A tyrosine on one strand of a pyridoxamine 5'-phosphate oxidase family protein from Actinomycetes marks the site explored here. Hydrophobic side chains surround it, and a neighboring strand offers its backbone edge to a binder. All structures and binding effects below are computed predictions, not measurements.

Target sequence: MSVPVDLDELGQQLEAFGFAYLLTVGDGLRAHAVAVRPALADGQLVVEGLGRRTLANLQARPDVSLVWPPVEEGGYSLILDGRAASFHEESRGVRVAPEHAVLHRPAG

Starting minibinder: MKRISLRNEEELKKYFSEEQIKAIKDVAELLLNHLKESGLLELFKGLNVDIEFFVTVNGESFDIEFEFDPDGKLIDYYVEKN

The binder's first strand pairs with target residues Ala31 to Ala35, while its helices cover target Tyr21 and Leu23. Each candidate mutates the running best, initially this starting binder.

Does Asp50Val make this binder stickier to the target? Asp50 forms salt bridges with target Arg30 and Arg53 and backbone hydrogen bonds with Ala31 and Ala33.

Prediction: No, less sticky. No reliable bound arrangement emerges, plausibly because valine cannot balance the arginines' charge.

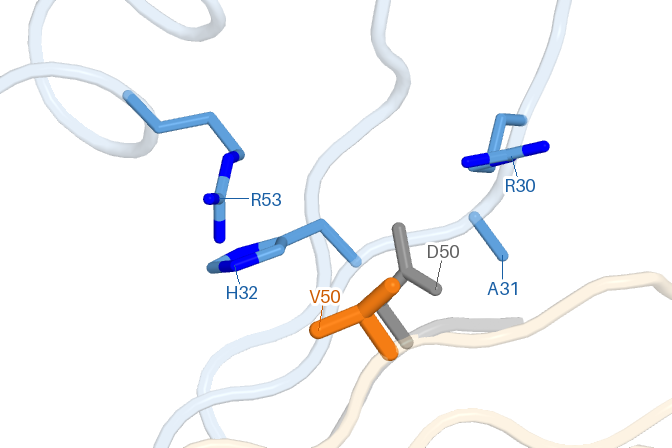
Asp50Val near target Arg30 and Arg53, with the old side chain gray, the new one orange and target residues blue. In every panel, a dashed line is a polar contact in that particular model; the text follows the consensus of the predictions, so the two can differ.

Would the Leu40Ile variant bind better or worse than the running best? Leu40, in a helix, rests against target Tyr21.

Prediction: Better, and it is kept. Isoleucine retains that contact and reaches target Val67, perhaps fitting this hydrophobic patch more closely.

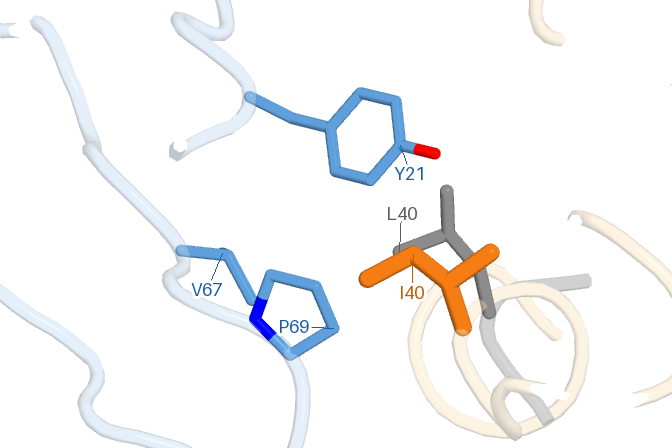
Leu40Ile beside target Tyr21, Val67 and Pro69.

What do His34Gln, Ile51Val, Ser61Gln and Asn82Leu together mean for target engagement? Helical His34 touches target Phe19 and hydrogen-bonds to Tyr21, strand residue Ile51 meets target Tyr21 and Ala33, and the others have no lasting contact.

Prediction: Probably stronger engagement, so all four carry forward. Val51 keeps isoleucine's partners, while Gln34, Gln61 and Leu82 make no persistent contact. Nothing here explains the gain or singles out one mutation.

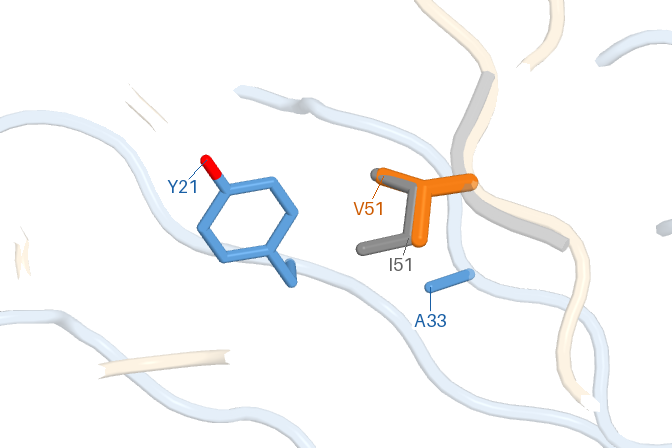
Ile51Val beside target Tyr21 and Ala33.

May I ask whether Met1Gln with Phe54Trp is bad news for binding? Met1 makes no lasting contact, and Phe54, on the pairing strand, lies against target Val34.

Prediction: Yes, it's bad news. Gln1 stays uninvolved, and Trp54 trades target Val34 for Gly51. The larger ring may fit poorly, though the mutations are not separated here.

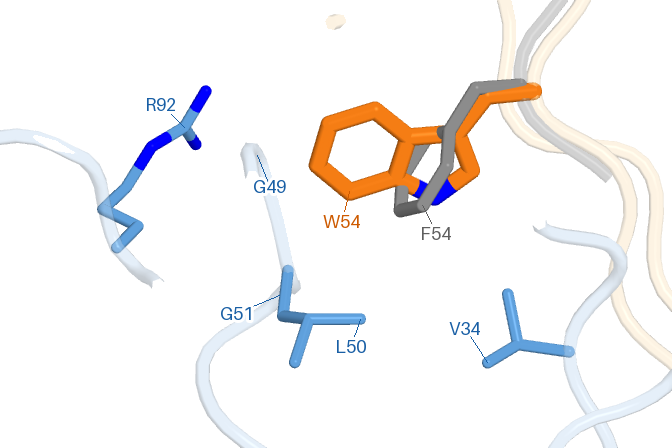
Phe54Trp near target Val34 and Gly51.

Is the combination of Val49Ala, Glu52Met, Glu65Leu and Glu67Ala positive, negative or null for affinity? On the pairing strand, Val49 touches target Ala31, while Glu52 hydrogen-bonds to target His32, packs against His32 and Val34, and pairs its backbone with Ala33 and Ala35. On the next strand, Glu65 and Glu67 form salt bridges with target Arg53 and Arg30, respectively.

Prediction: Strongly negative, most likely. No dependable complex appears. Stripping acids from opposite a basic surface is a plausible cause, but the blame cannot be divided.

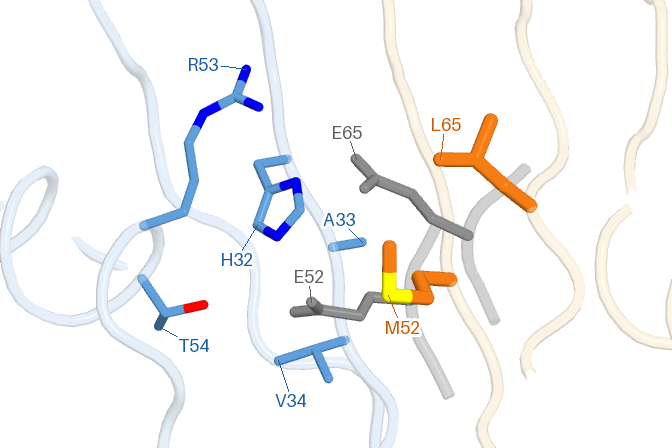
Glu52Met and Glu65Leu near target His32, Val34 and Arg53.

Is binding gained or reduced with Asn48Trp? This loop residue makes a backbone hydrogen bond to target Ala31.

Prediction: Neither; it's essentially unchanged, and asparagine stays. Tryptophan preserves the bond, suggesting that the backbone does the work here.

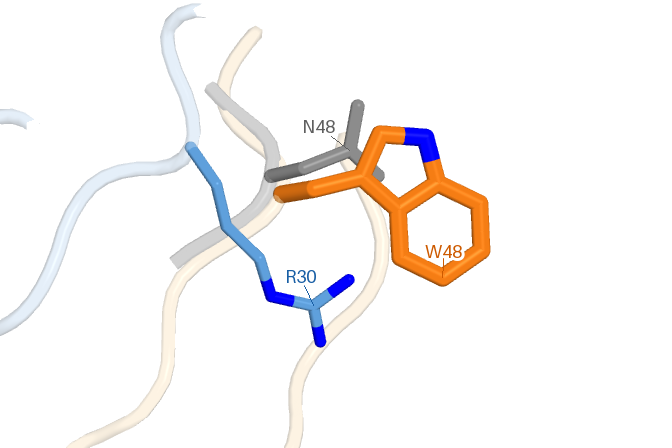
Asn48Trp beside target Arg30.

Does Phe53Tyr make the binder stickier? Phe53, on the pairing strand, sits against target Tyr21 and Ala35.

Prediction: Yes, stickier, and it joins the running best. The ring keeps its partners, and its new hydroxyl can account for an added hydrogen bond to target Tyr21. That probably explains the gain, even as binder Val51 loses target Ala33.

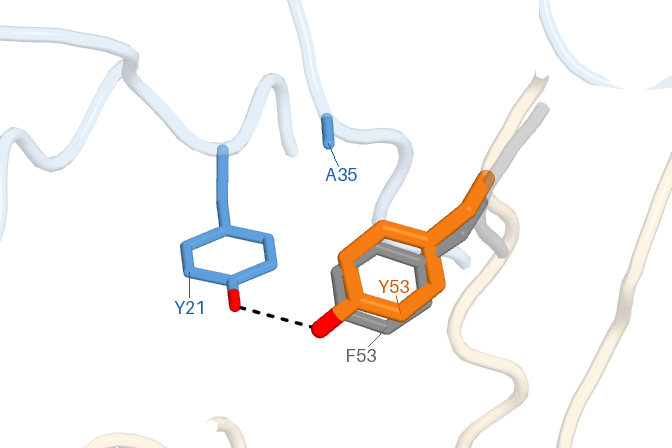
Phe53Tyr beside target Tyr21 and Ala35.

Would Asn48Pro bind better or worse than the running best? Asn48 now brushes target Arg30 besides bonding to the Ala31 backbone.

Prediction: Neither; about the same, so it is not adopted. Proline keeps both interactions, and extra contacts elsewhere bring no benefit. Since proline has no amide hydrogen, the bond presumably uses its carbonyl.

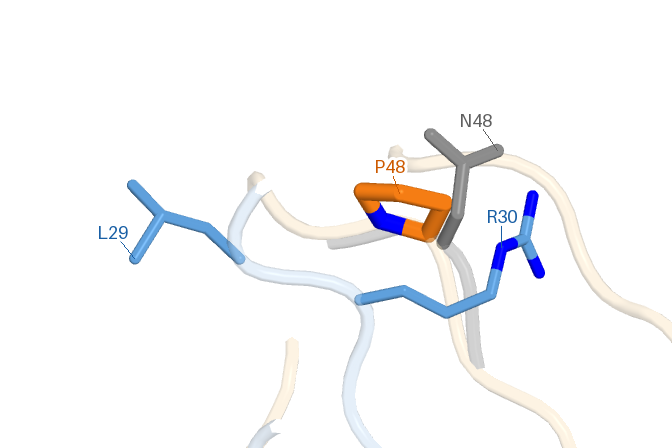
Asn48Pro beside target Leu29 and Arg30.

What is the consequence of Glu52Leu with Tyr53Ile for engagement? Glu52 hydrogen-bonds to target His32 and touches Val34, while Tyr53 hydrogen-bonds to target Tyr21 and touches Ala35.

Prediction: Probably much weaker engagement. The binder shifts, Leu52 loses target His32, and Ile53 retains only packing. The strands still pair, so the missing side-chain hydrogen bonds are likely culprits.

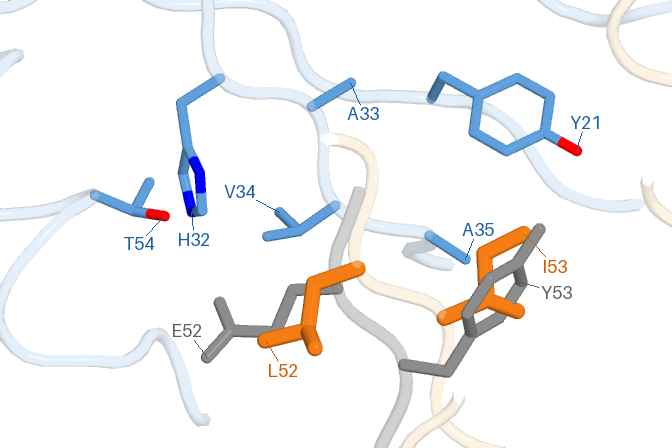
Glu52Leu and Tyr53Ile near target Tyr21, His32, Val34 and Ala35.

If you don't mind my asking, are Leu35Lys, Asp50Asn, Glu52Asp and Tyr53Val together bad news for binding? Helical Leu35 and strand residue Tyr53 contact target Tyr21, Asp50 pairs with the target arginines, and Glu52 bonds to target His32.

Prediction: Yes, very bad news. No trustworthy docking is found. Asparagine lacks the charge, aspartate has less reach, valine loses the ring, and lysine puts charge by a hydrophobic patch; any could contribute.

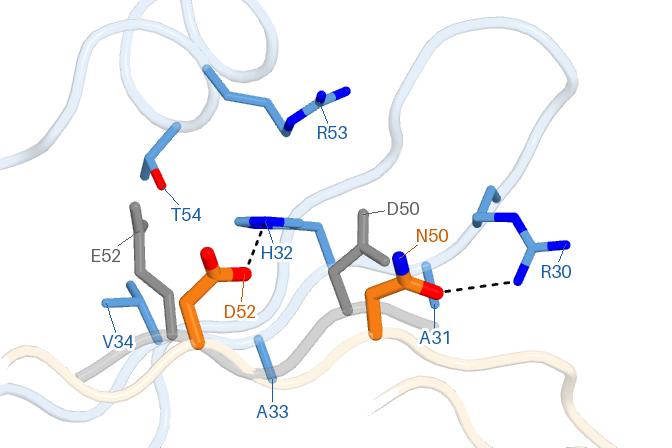
Glu52Asp and Asp50Asn near target Arg30, His32 and Arg53.

How does Glu52Trp alone rate for affinity: positive, negative or null? Glu52 lies across target His32 and Val34, hydrogen-bonding to the histidine.

Prediction: Strongly negative, most likely. This single mutation leaves no credible bound arrangement, suggesting that a bulky ring cannot replace the slender, hydrogen-bonding acid.

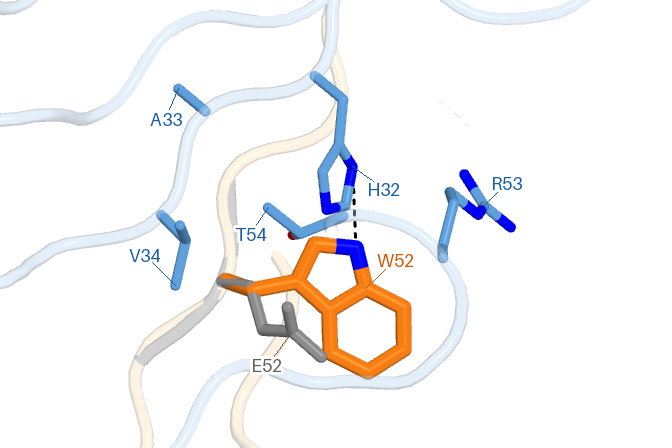
Glu52Trp near target His32, Val34 and Arg53.

Is binding gained or reduced with Gln34Val? This helical glutamine has no persistent target contact.

Prediction: Reduced. Valine reaches target Phe19, so the contacts do not explain the loss. Its branching near the backbone may suit the helix poorly.

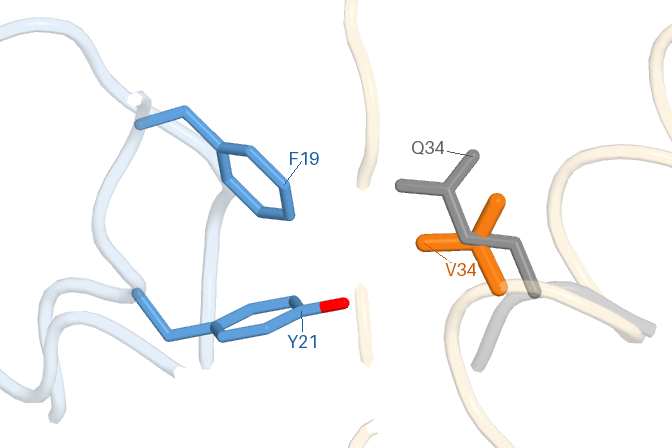
Gln34Val beside target Phe19 and Tyr21.

Do Ile40Phe and Glu52Ile make the binder stickier? Ile40 touches target Tyr21 and Val67, and Glu52 meets target His32 and Val34.

Prediction: No, far less sticky. Phe40 additionally reaches target Leu23 and Ala33, but binder Leu35 loses target Tyr21. Ile52 preserves packing and strand pairing without the hydrogen bond to target His32. That loss fits the earlier Glu52 results, although crowding by Phe40 may contribute.

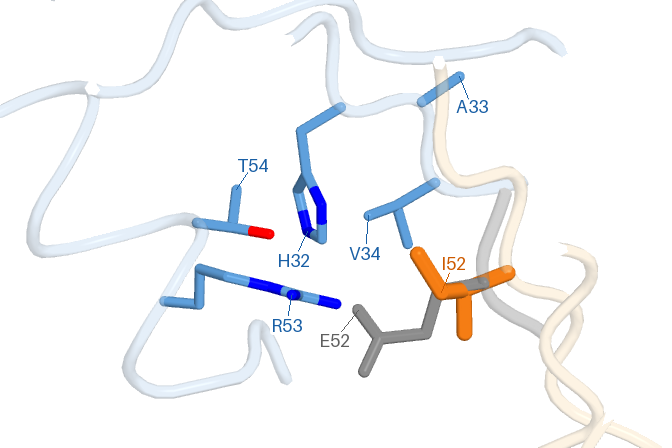
Glu52Ile near target His32 and Val34.

Would Phe54Trp by itself bind better or worse than the running best? Phe54 still rests on target Val34.

Prediction: Worse. Tryptophan again leaves target Val34 for Gly51, now with no accompanying mutation. Glycine has no side chain, so it probably makes a poor substitute as a hydrophobic partner.

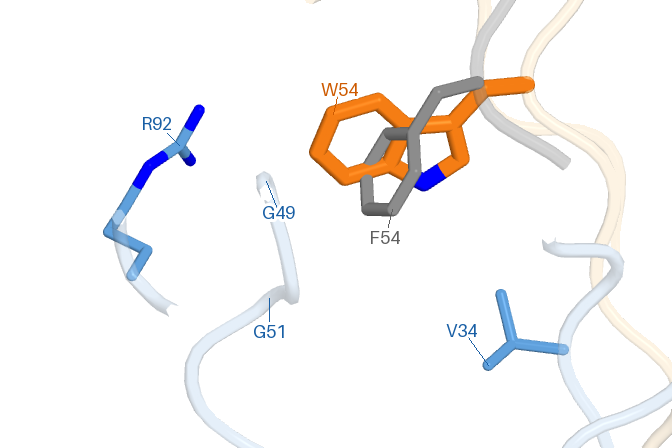
Phe54Trp near target Val34, Gly49 and Gly51.

What follows for engagement from the reversal Ile40Leu? Ile40 contacts target Tyr21 and Val67.

Prediction: Probably no change, and isoleucine stays. Leucine now reaches Val67 as well, which may be why isoleucine's earlier advantage disappears in this altered binder.

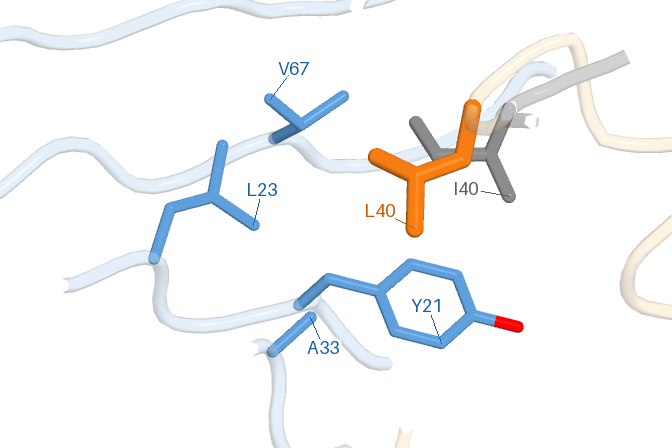
Ile40Leu among target Tyr21, Leu23, Ala33 and Val67.

Might I ask whether Gln20Glu with Leu35Ala is bad news for binding? Both sit in the same helix, where Gln20 has no lasting target contact and Leu35 leans on target Tyr21.

Prediction: No, it's good news, and both are kept. Glu20 remains uninvolved and Ala35 only grazes target Tyr21, but binder Ser38 now meets target Tyr21 and Pro69, and Gln34 reaches target Phe19. The smaller alanine may let the helix settle closer, though neither mutation is tested alone.

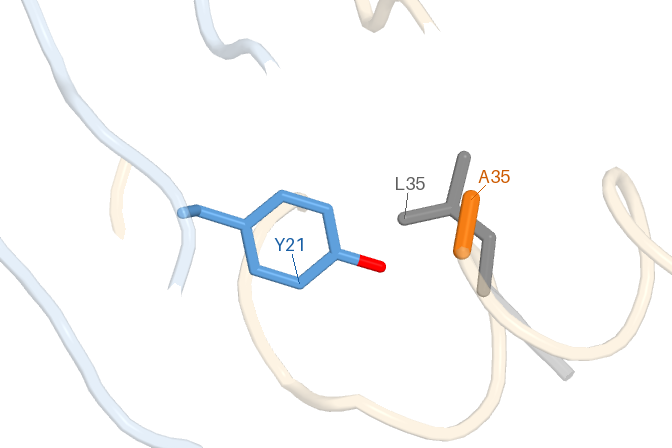
Leu35Ala beside target Tyr21.

Taken together, are Asn48Asp, Asp50Tyr, Glu52Trp and Phe54Gln positive, negative or null for affinity? Asn48 bonds to the target Ala31 backbone, Asp50 engages the target arginines, Glu52 bonds to target His32, and Phe54 touches target Val34 and Gly51.

Prediction: Strongly negative, most likely. Backbone pairing survives in a shifted binder, but Tyr50 forms no salt bridge, Trp52 only packs against the histidine, and Gln54 loses contact. Binder Glu67 also releases target Arg30. Strand pairing alone seems insufficient.

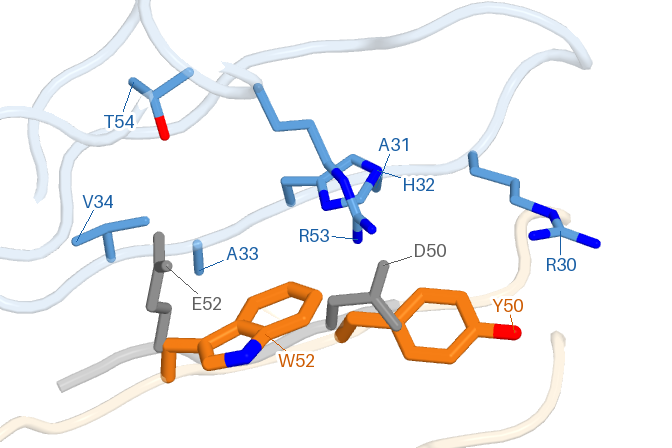
Glu52Trp and Asp50Tyr near target Arg30, His32 and Arg53.

Is binding gained or reduced with Phe44Leu? This helical phenylalanine contacts target Leu23 and Ala31.

Prediction: Gained, and the mutation is kept. Leucine holds only target Leu23, and binder Val49 loses target Ala31, but binder Leu43 now reaches target Ile79. Less bulk may allow the helix to seat better.

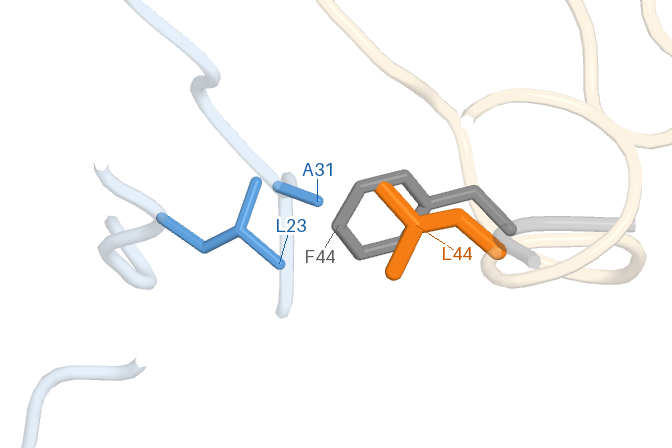
Phe44Leu beside target Leu23 and Ala31.

Does Glu67Gln make the binder stickier? Glu67, on the second strand, forms a salt bridge with target Arg30.

Prediction: No, about equally sticky, so glutamate stays. The bridge disappears, while binder Asp50 gains a hydrogen bond to target His32. The bridge may be dispensable, or the new bond may compensate.

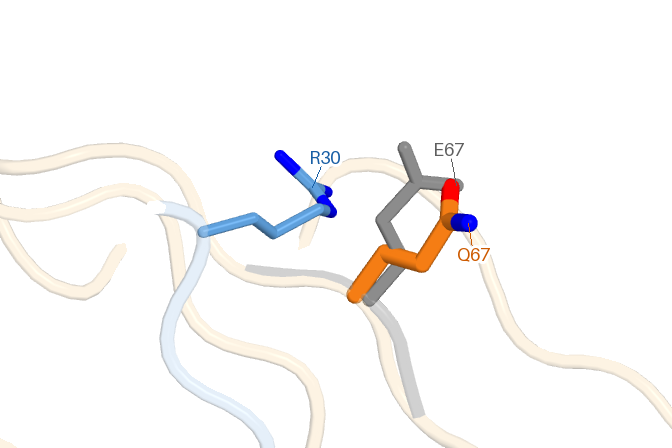
Glu67Gln beside target Arg30.

The best design overall carries Gln20Glu, His34Gln, Leu35Ala, Leu40Ile, Phe44Leu, Ile51Val, Phe53Tyr, Ser61Gln and Asn82Leu. It is predicted to bind far better than the start, with a confidently modelled interface.

Final sequence: MKRISLRNEEELKKYFSEEEIKAIKDVAELLLNQAKESGILELLKGLNVDVEYFVTVNGEQFDIEFEFDPDGKLIDYYVEKL

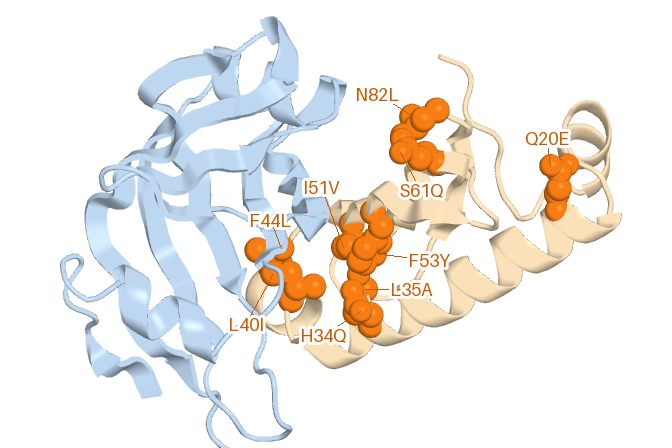
The final complex, with the target pale blue, the binder pale orange and side chains that differ from the start as orange spheres.

What does this target want from a binder? The predictions favor a strand paired with target Ala31 to Ala35 and carrying specific side chains: Asp50 for target Arg30 and Arg53, Glu52 for target His32, Tyr53 for target Tyr21, and Phe54 for target Val34. From the helices, they favor aliphatic residues, with isoleucine or leucine at 40 and leucines at 43 and 44 covering target Tyr21, Leu23, Val67 and Ile79. A small residue at 35 may help, while binder position 48 is tolerant and Glu67 can give way to glutamine. They argue against hydrophobic replacements for Asp50 or Glu52, tryptophan at 54 and valine at binder position 34.